Substitutions in a minibinder against acyl-CoA thioester hydrolase YbgC

The target is acyl-CoA thioester hydrolase YbgC: MREAPARPAVHSLPVRVYYEDTDAGGVLYHASHVRFFERGRTEFLRSAGILQSELNAAPAAERVLFVVRRMTIDYLKPAFLDDLLSVETVVREITGTRVSMGQTLLRGDMPLATAEVLVVAIGADLRPVRVPDAIAARLSAPQHGQD

The starting minibinder is: SRRENQRIQRALLRLAFRAKRAGDTRAYRALVREFARRPAPAIDRLTGRVVASLSVELHGDSMTMTIDFFLPGDPRAERRRRR

Predicted complex (target, then binder):
């Protein structure tokens, strides 16, 4: 039994840069950052027990989907073919219909890009709805099953 | 066309990143500024709908891209007919 609280681990997803992710010359194409960040958020949700396919299959009266409203990406340093990168994801805040998330794309300890992502919960009618308490609790919980 | 403009925008950003890798700061800044002057709607390839607005700013040597995704029902999300 641990006597002190474990420091929360930042969720991290490894991604390799492949040719398909680059332009001519082997430089990571800027839209690939958006896709890498999306994969990071998807795996963050999975680690919290949230599968988007299951959300989609819920009865319409209970259906809540999450859509990105805004992404702000700072491109700091380039990435190249064969780089092994990681995508780190954290939830910053959950208020009303919104989830604010921060993400960093790294090579080792070197940040290559950062993103601020505003996510909105929507119902089956595609209008904003309040983030359900059960989902908010899962998004706020540590990603491992231990504390 | 919107598809043609997106191809030009892709090319500008690709060249900007290449210039940054090469250390050609002048070319890098010029290419990012040219990208920033163009309208930048994003189109969903599956549906043809305009789904986002893109903007770019320079802060020293760093480029910041903001993507504002249109929520369902936003008038800006309507598919626009070409001609």
């Amino acid at each position: 039994m641990r006597e002190a609280p474990a420091r929360p681990a930042v969720h991290s997803l490894p991604v390799r840069v492949y040719y398909e992710d680059t332009d001519a010359g082997g430089v990571l194409y800027h839209a690939s950052h958006v896709r890498f960040f999306e994969r990071g958020r998807t795996e963050f949700l999975r680690s919290a027990g949230i599968l988007q396919s299951e959300l989609n299959a819920a009865p319409a009266a209970e259906r809540v989907l999450f859509v990105v409203r805004r992404m702000t990406i700072d491109y700091l340093k380039p990435a190249f073919l064969d780089d092994l990168l990681s995508v780190e994801t954290v939830v910053r805040e959950i208020t009303g219909t919104r989830v604010s998330m921060g993400q960093t794309l790294l090579r080792g300890d070197m940040p290559l890009a950062t993103a601020e992502v505003l996510v909105v919960a929507i119902g089956a009618d595609l209008r904003p709805v309040r983030v359900p308490d059960a989902i908010a609790a899962r998004l706020s919980a540590p990603q491992h099953g231990q504390d | 066309s919107r598809r043609e403009n997106q191809r030009i925008q892709r090319a500008l950003l690709r060249l900007a990143f290449r210039a940054k890798r090469a250390g050609d700061t002048r070319a890098y800044r010029a290419l990012v500024r040219e990208f920033a002057r163009r309208p930048a709607p994003a189109i969903d390839r599956l549906t043809g709908r305009v789904v986002a607005s893109l903007s770019v700013e320079l802060h020293g040597d760093s480029m910041t891209m903001t993507i504002d995704f249109f929520l369902p029902g936003d008038p800006r999300a309507e598919r626009r007919r070409r001609r």

None of these binders has been made or assayed, and all structures and binding effects are computed predictions.

Q: The starting binder is the first baseline. Its R10, in the first helix, rests against target Y29. Is R10A predicted to give a stronger binder, a weaker binder or no change?

A: No change. A10 only grazes target H30, while binder R14 takes over the contact with Y29, which may make up for the lost arginine.

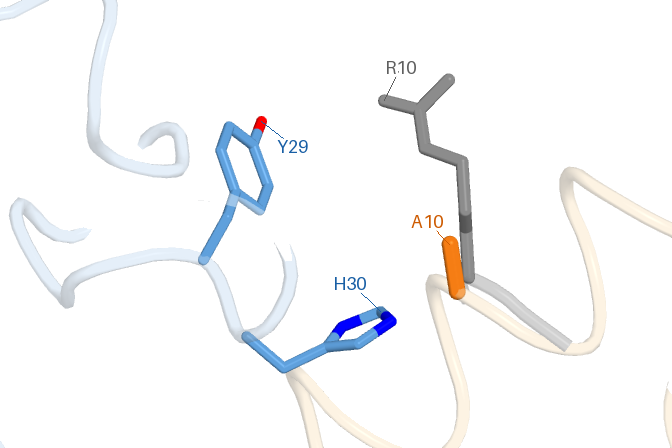
R10A is shown with target Y29 and H30, with the old side chain in gray, the new one in orange and target residues in blue. Dashes in these pictures mark polar contacts in a single prediction; some don't hold up in repeat predictions, and the text doesn't count them.

Q: Binder M65, in the second strand, lies against target H30 and Y75 and makes a backbone hydrogen bond with target I73. Suppose M65G is introduced. What happens to binding?

A: It is predicted to weaken. The design has no reliable bound arrangement from which to read contacts. Glycine removes the hydrophobic side chain and makes the backbone more flexible, so both packing and strand pairing probably suffer.

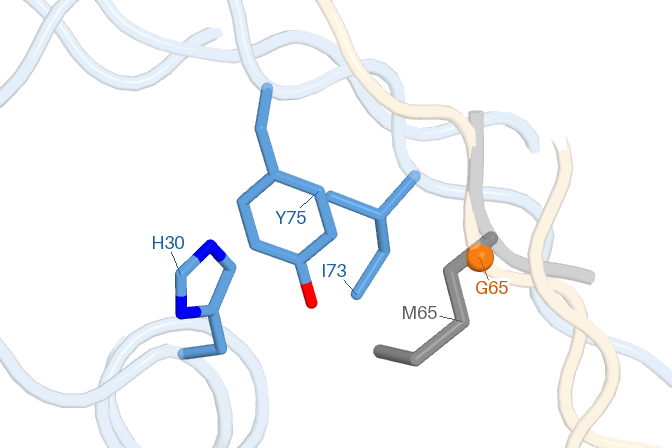
M65G is shown with target H30, I73 and Y75.

Q: Binder R18, in the first helix, just brushes A24 and G25 in a target loop. Should I prioritize R18M when choosing which binders to make?

A: There is no particular reason to, as predicted binding is about the same. M18 makes no lasting contact with the target, which suggests that the arginine's light touch contributes little.

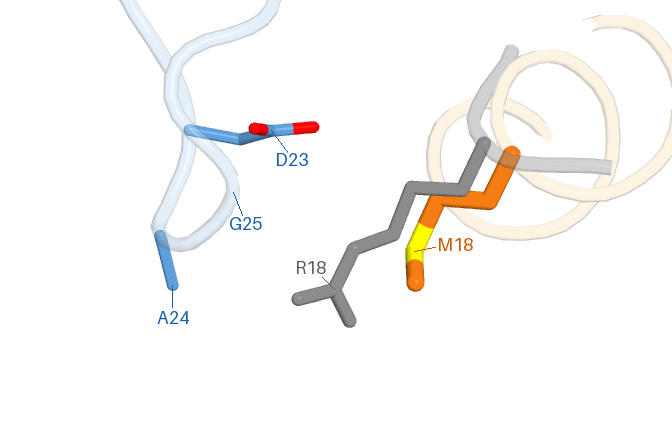
R18M is shown with target D23, A24 and G25.

Q: R18A cuts the same arginine, at the edge of target A24 and G25, down to a methyl group. Does it belong under stronger, weaker or unchanged?

A: Unchanged, by prediction. A18 has no consistent partner on the target, and neither length nor charge seems necessary here.

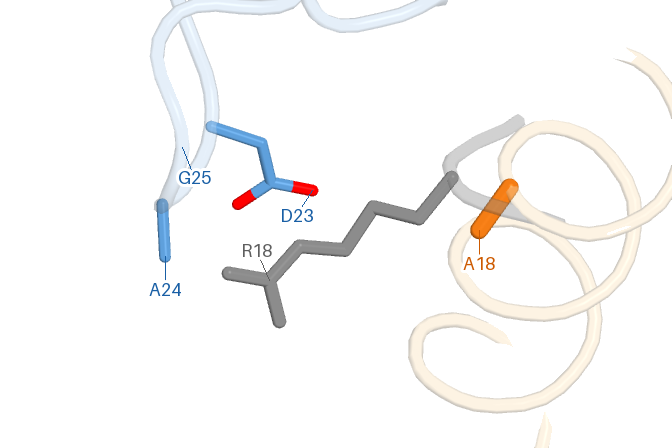
R18A is shown beside target D23, A24 and G25.

Q: Suppose R18K is introduced, keeping a positive charge where the arginine skims target A24 and G25. How does binding respond?

A: Little change is expected. K18 also settles on no target residue. With methionine, alanine and lysine all tolerated, this position appears to lie outside the working interface.

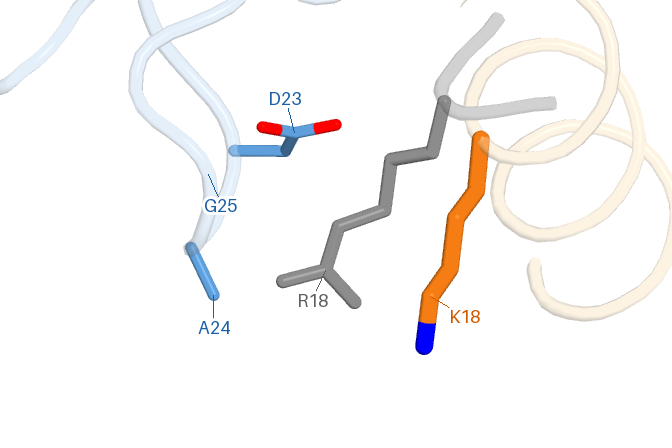
R18K is shown with target D23, A24 and G25.

Q: Binder F69, in the second strand, packs against target V68, R69 and M71 and hydrogen-bonds through its backbone to target R69. Does F69L deserve priority?

A: No, predicted binding falls. The design cannot be placed on the target with confidence. Leucine is still hydrophobic, so the site probably depends on the size or flat shape of the aromatic ring.

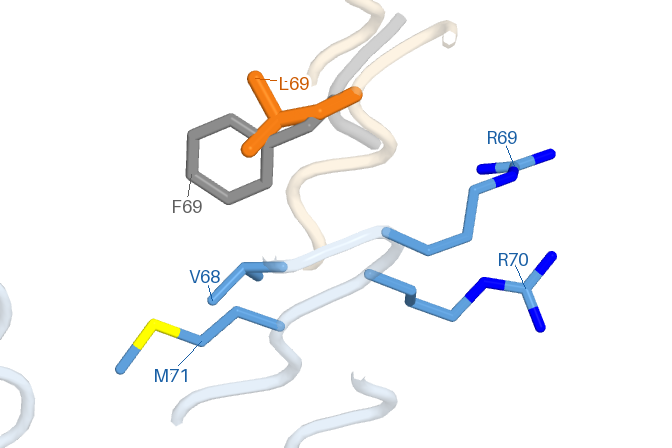
F69L is shown with target V68, R69, R70 and M71.

Q: Binder F17, in the first helix, leans on target H30. Sort F17R into one of three bins: stronger binder, weaker binder or no change.

A: It is a weaker binder in the prediction, and no dependable complex emerges. A phenyl ring can pack closely against histidine, and a flexible, charged arginine is probably a poor replacement.

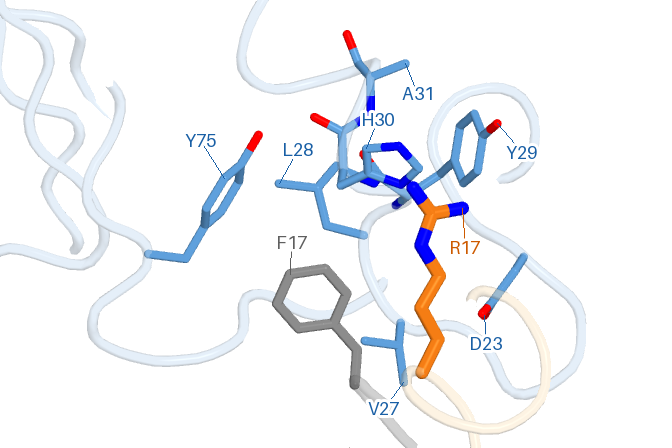
F17R is laid onto the earlier design's pose, among target residues including Y29, H30 and Y75.

Q: Binder R14, in the first helix, makes glancing contact with target D23 and A24. If R14K is introduced, what becomes of binding?

A: It is predicted to stay about level. K14 lies against target Y29 to no evident advantage, perhaps because one long, positive side chain serves about as well as another here. The starting binder remains the baseline.

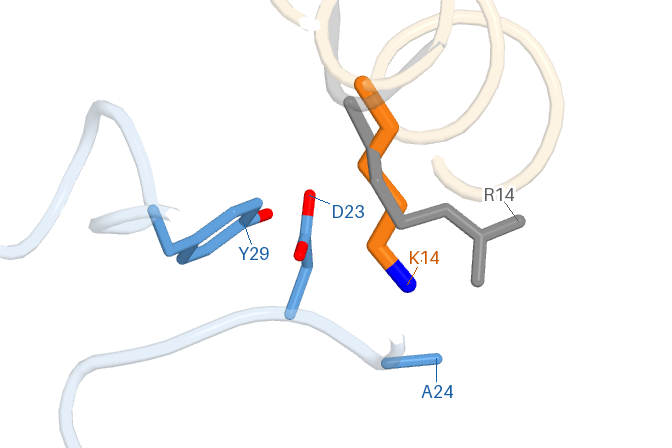
R14K is shown with target D23, A24 and Y29.

Q: Binder S62, in the second strand, only just reaches target Y75 and L76. Should S62T move up the list of binders to make?

A: Yes, predicted binding rises. T62 packs against target D74, and binder P72, beyond the strand's other end, gains contact with target I122. Threonine's branched side chain favors strands and may steady the segment that pairs with the target. S62T joins the baseline.

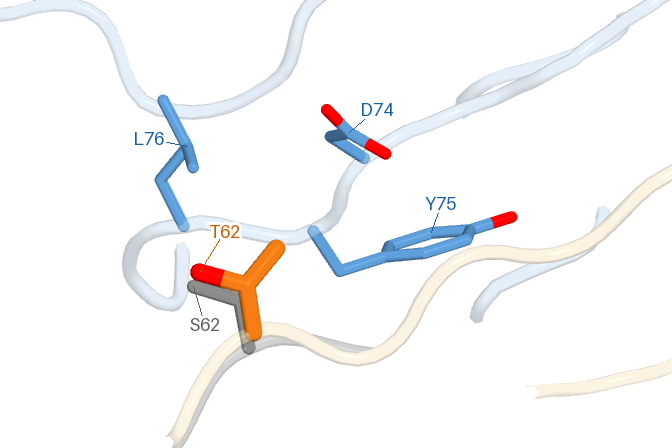
S62T is shown with target D74, Y75 and L76.

Q: Binder T66, midway along that strand, sits against target R70. Is T66H stronger than the new baseline, weaker or about the same?

A: Its computed binding is about the same. H66 packs against and hydrogen-bonds to target T72, but binder D68 loses its salt bridge to target R69. The gains and losses may cancel, and the baseline keeps T66.

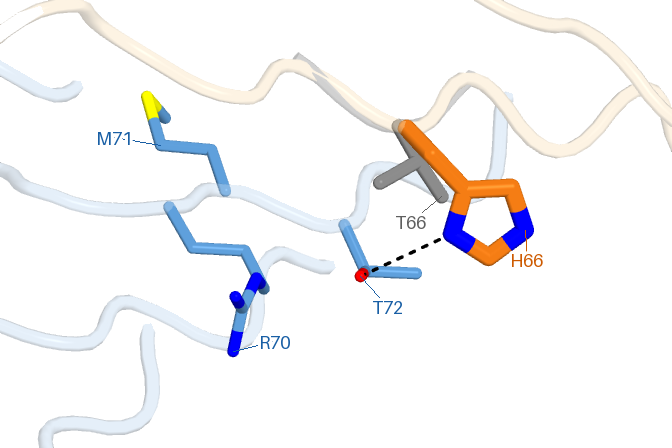
T66H is shown with target R70, M71 and T72.

Q: In the baseline carrying S62T, binder R18 has no stable contact with the target. Suppose R18A is introduced here. What happens to binding?

A: Again, little change is predicted. A18 stays clear of the target, while binder R21 gains contact with target P78 and binder P72 loses target I122. The arginine still looks dispensable, though the substitution is not carried forward.

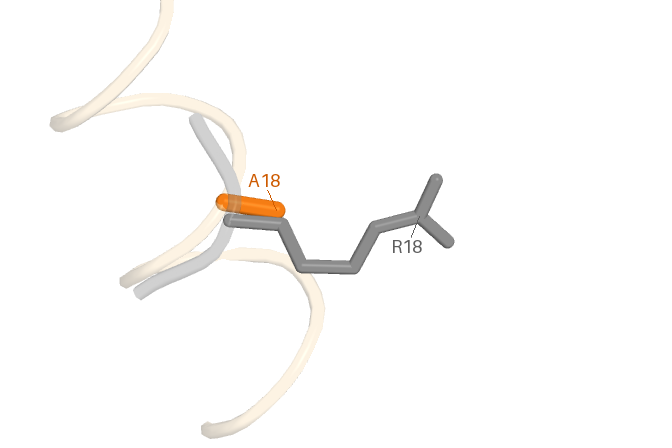
R18A is shown with no target residue near enough to draw.

Q: Binder F70, in the loop just after the second strand, has no regular partner on the target. Should I prioritize F70W?

A: Yes, binding is predicted to improve. W70 has no regular partner either, but contacts change elsewhere. Binder F17 moves from target H30 to P78, and binder F35 and P41 now meet H30. Binder F69 stops packing against target R69, and binder R76 no longer sits close to that like charge.

The larger ring may adjust how the binder folds or sits, easing repulsion, but no direct contact explains the gain. The baseline now carries S62T and F70W.

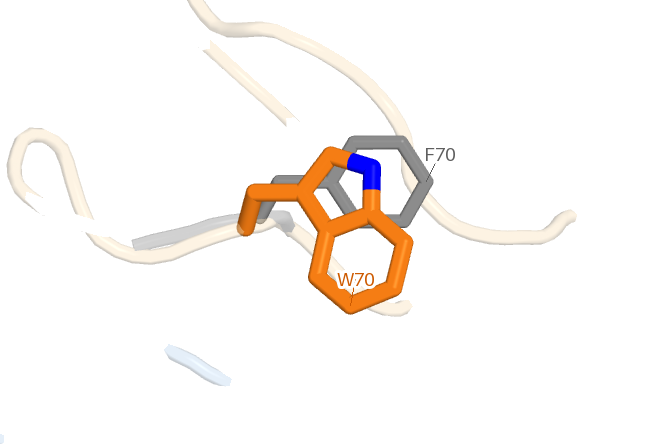
F70W is shown with no target residue near enough to draw.

Q: Binder F35, in the second helix, now rests on target H30. Which bin does F35W fall into: stronger, weaker or no change?

A: Weaker, according to the prediction. W35 still touches H30, and binder A42 gains target Y29. However, binder P41 and M65 both lose H30, and binder F17 loses target P78. The bulkier ring probably crowds other residues away from the histidine, and the baseline keeps F35.

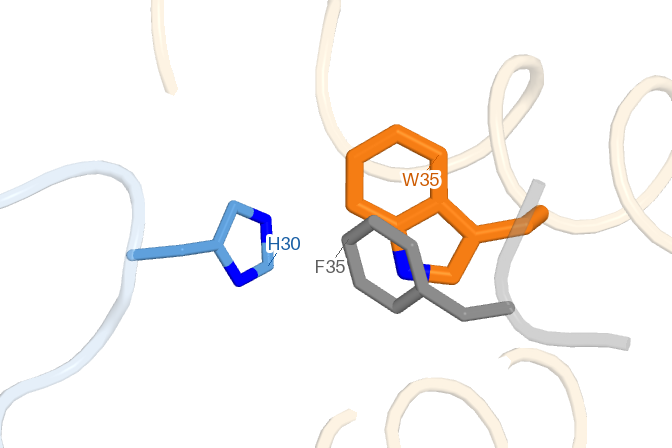
F35W is shown with target H30.

Q: Binder P39, also in the second helix, makes no persistent contact with the target. Suppose P39S is introduced. How does binding fare?

A: It is predicted to improve greatly. S39 hydrogen-bonds to target H30, and the first helix engages the target nearer its start: binder Q6 meets target D23 and Y29, and binder R7 meets target A24. In exchange, binder R10 leaves target Y29, binder L13 leaves H30, and binder R14 loses a salt bridge to D23.

Serine offers histidine a hydroxyl partner, and removing proline frees the backbone. Either effect could help the helices settle, and this design does not separate them. P39S joins S62T and F70W in the baseline.

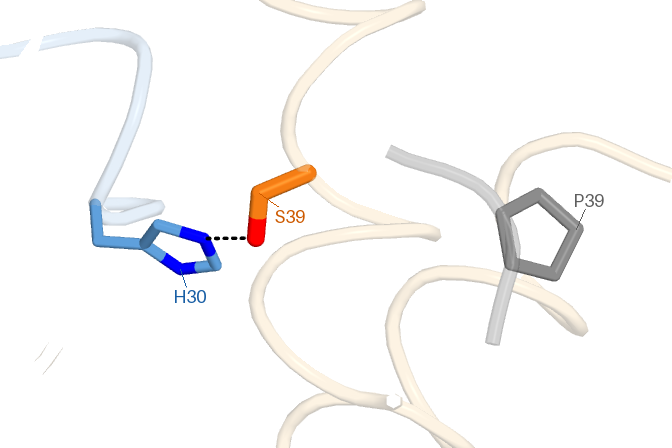
P39S is shown with target H30, with the old binder laid onto the new pose.

Q: In this baseline, binder F69 packs against target V68 and retains its backbone hydrogen bonding to target R69. Is F69A one to prioritize?

A: No, predicted binding falls sharply. A69 keeps the hydrogen bonding and touches target R69, but loses V68, and the binder shifts on the target. Binder Q6 and R7 lose their hold on target D23, Y29 and A24, while binder R10, L13 and T62 return to target Y29, H30 and D74, respectively.

Together with F69L, this suggests that the ring seats the binder in a way that backbone pairing and a smaller hydrophobic group cannot. F69 stays.

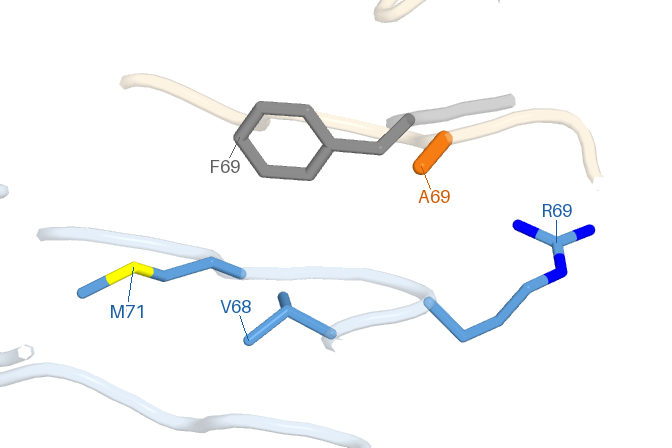
F69A is shown with target V68, R69 and M71.

Q: Binder R7, in the first helix, lies against target A24. Does R7L count as stronger, weaker or unchanged?

A: Predicted binding is essentially unchanged. L7 still covers A24, and binder T66 gains a hydrogen bond to target T72. Packing against alanine probably needs only nonpolar surface, which either leucine or the stem of arginine can supply. The baseline keeps R7.

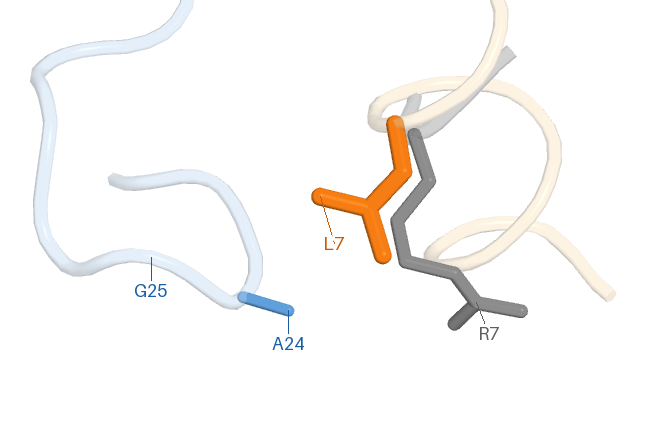
R7L is shown with target A24 and G25.

The best design overall carries P39S, S62T and F70W, and is predicted to bind far better than the starting binder. Its sequence is: SRRENQRIQRALLRLAFRAKRAGDTRAYRALVREFARRSAPAIDRLTGRVVASLSVELHGDTMTMTIDFWLPGDPRAERRRRR

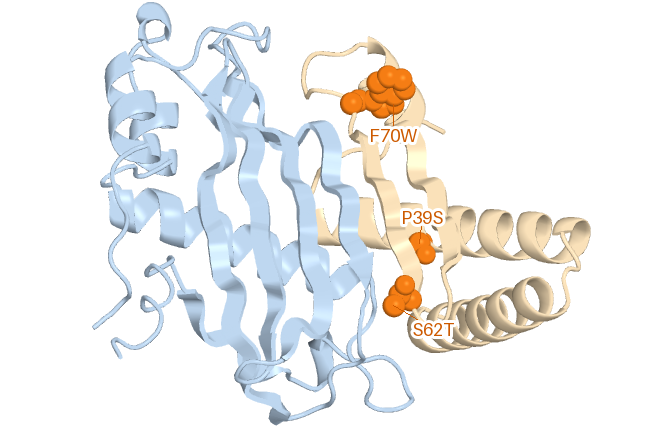
The final complex has the target in pale blue, the binder in pale orange and the side chains that differ from the start as orange spheres.

Against YbgC, the predictions favor a binder strand whose M63, M65, I67 and F69 pair backbone to backbone with target Y75, I73, M71 and R69. Along it, they favor an aromatic ring at binder position 69 against target V68, a substantial hydrophobic side chain at 65 against target H30 and Y75, and threonine over serine at 62. Binder T64 and D68 add modelled polar contacts with target D74 and R70, though no substitution tests their worth.

The other modelled anchor is the target loop around D23, A24, Y29 and H30. Here the predictions favor phenylalanine at binder position 35 and a small hydrogen-bonding serine at 39, both facing H30, while binder R3, Q6, Q9 and R10 supply polar side chains along the loop. They also favor tryptophan at binder position 70, apparently for an indirect effect.

The substitutions tried at binder positions 7, 10, 14, 18 and 66 make little predicted difference. The changes to avoid, by these predictions, are shrinking F69, stripping M65 to glycine, enlarging F35 to tryptophan and, at least while it rests on target H30, replacing F17 with arginine.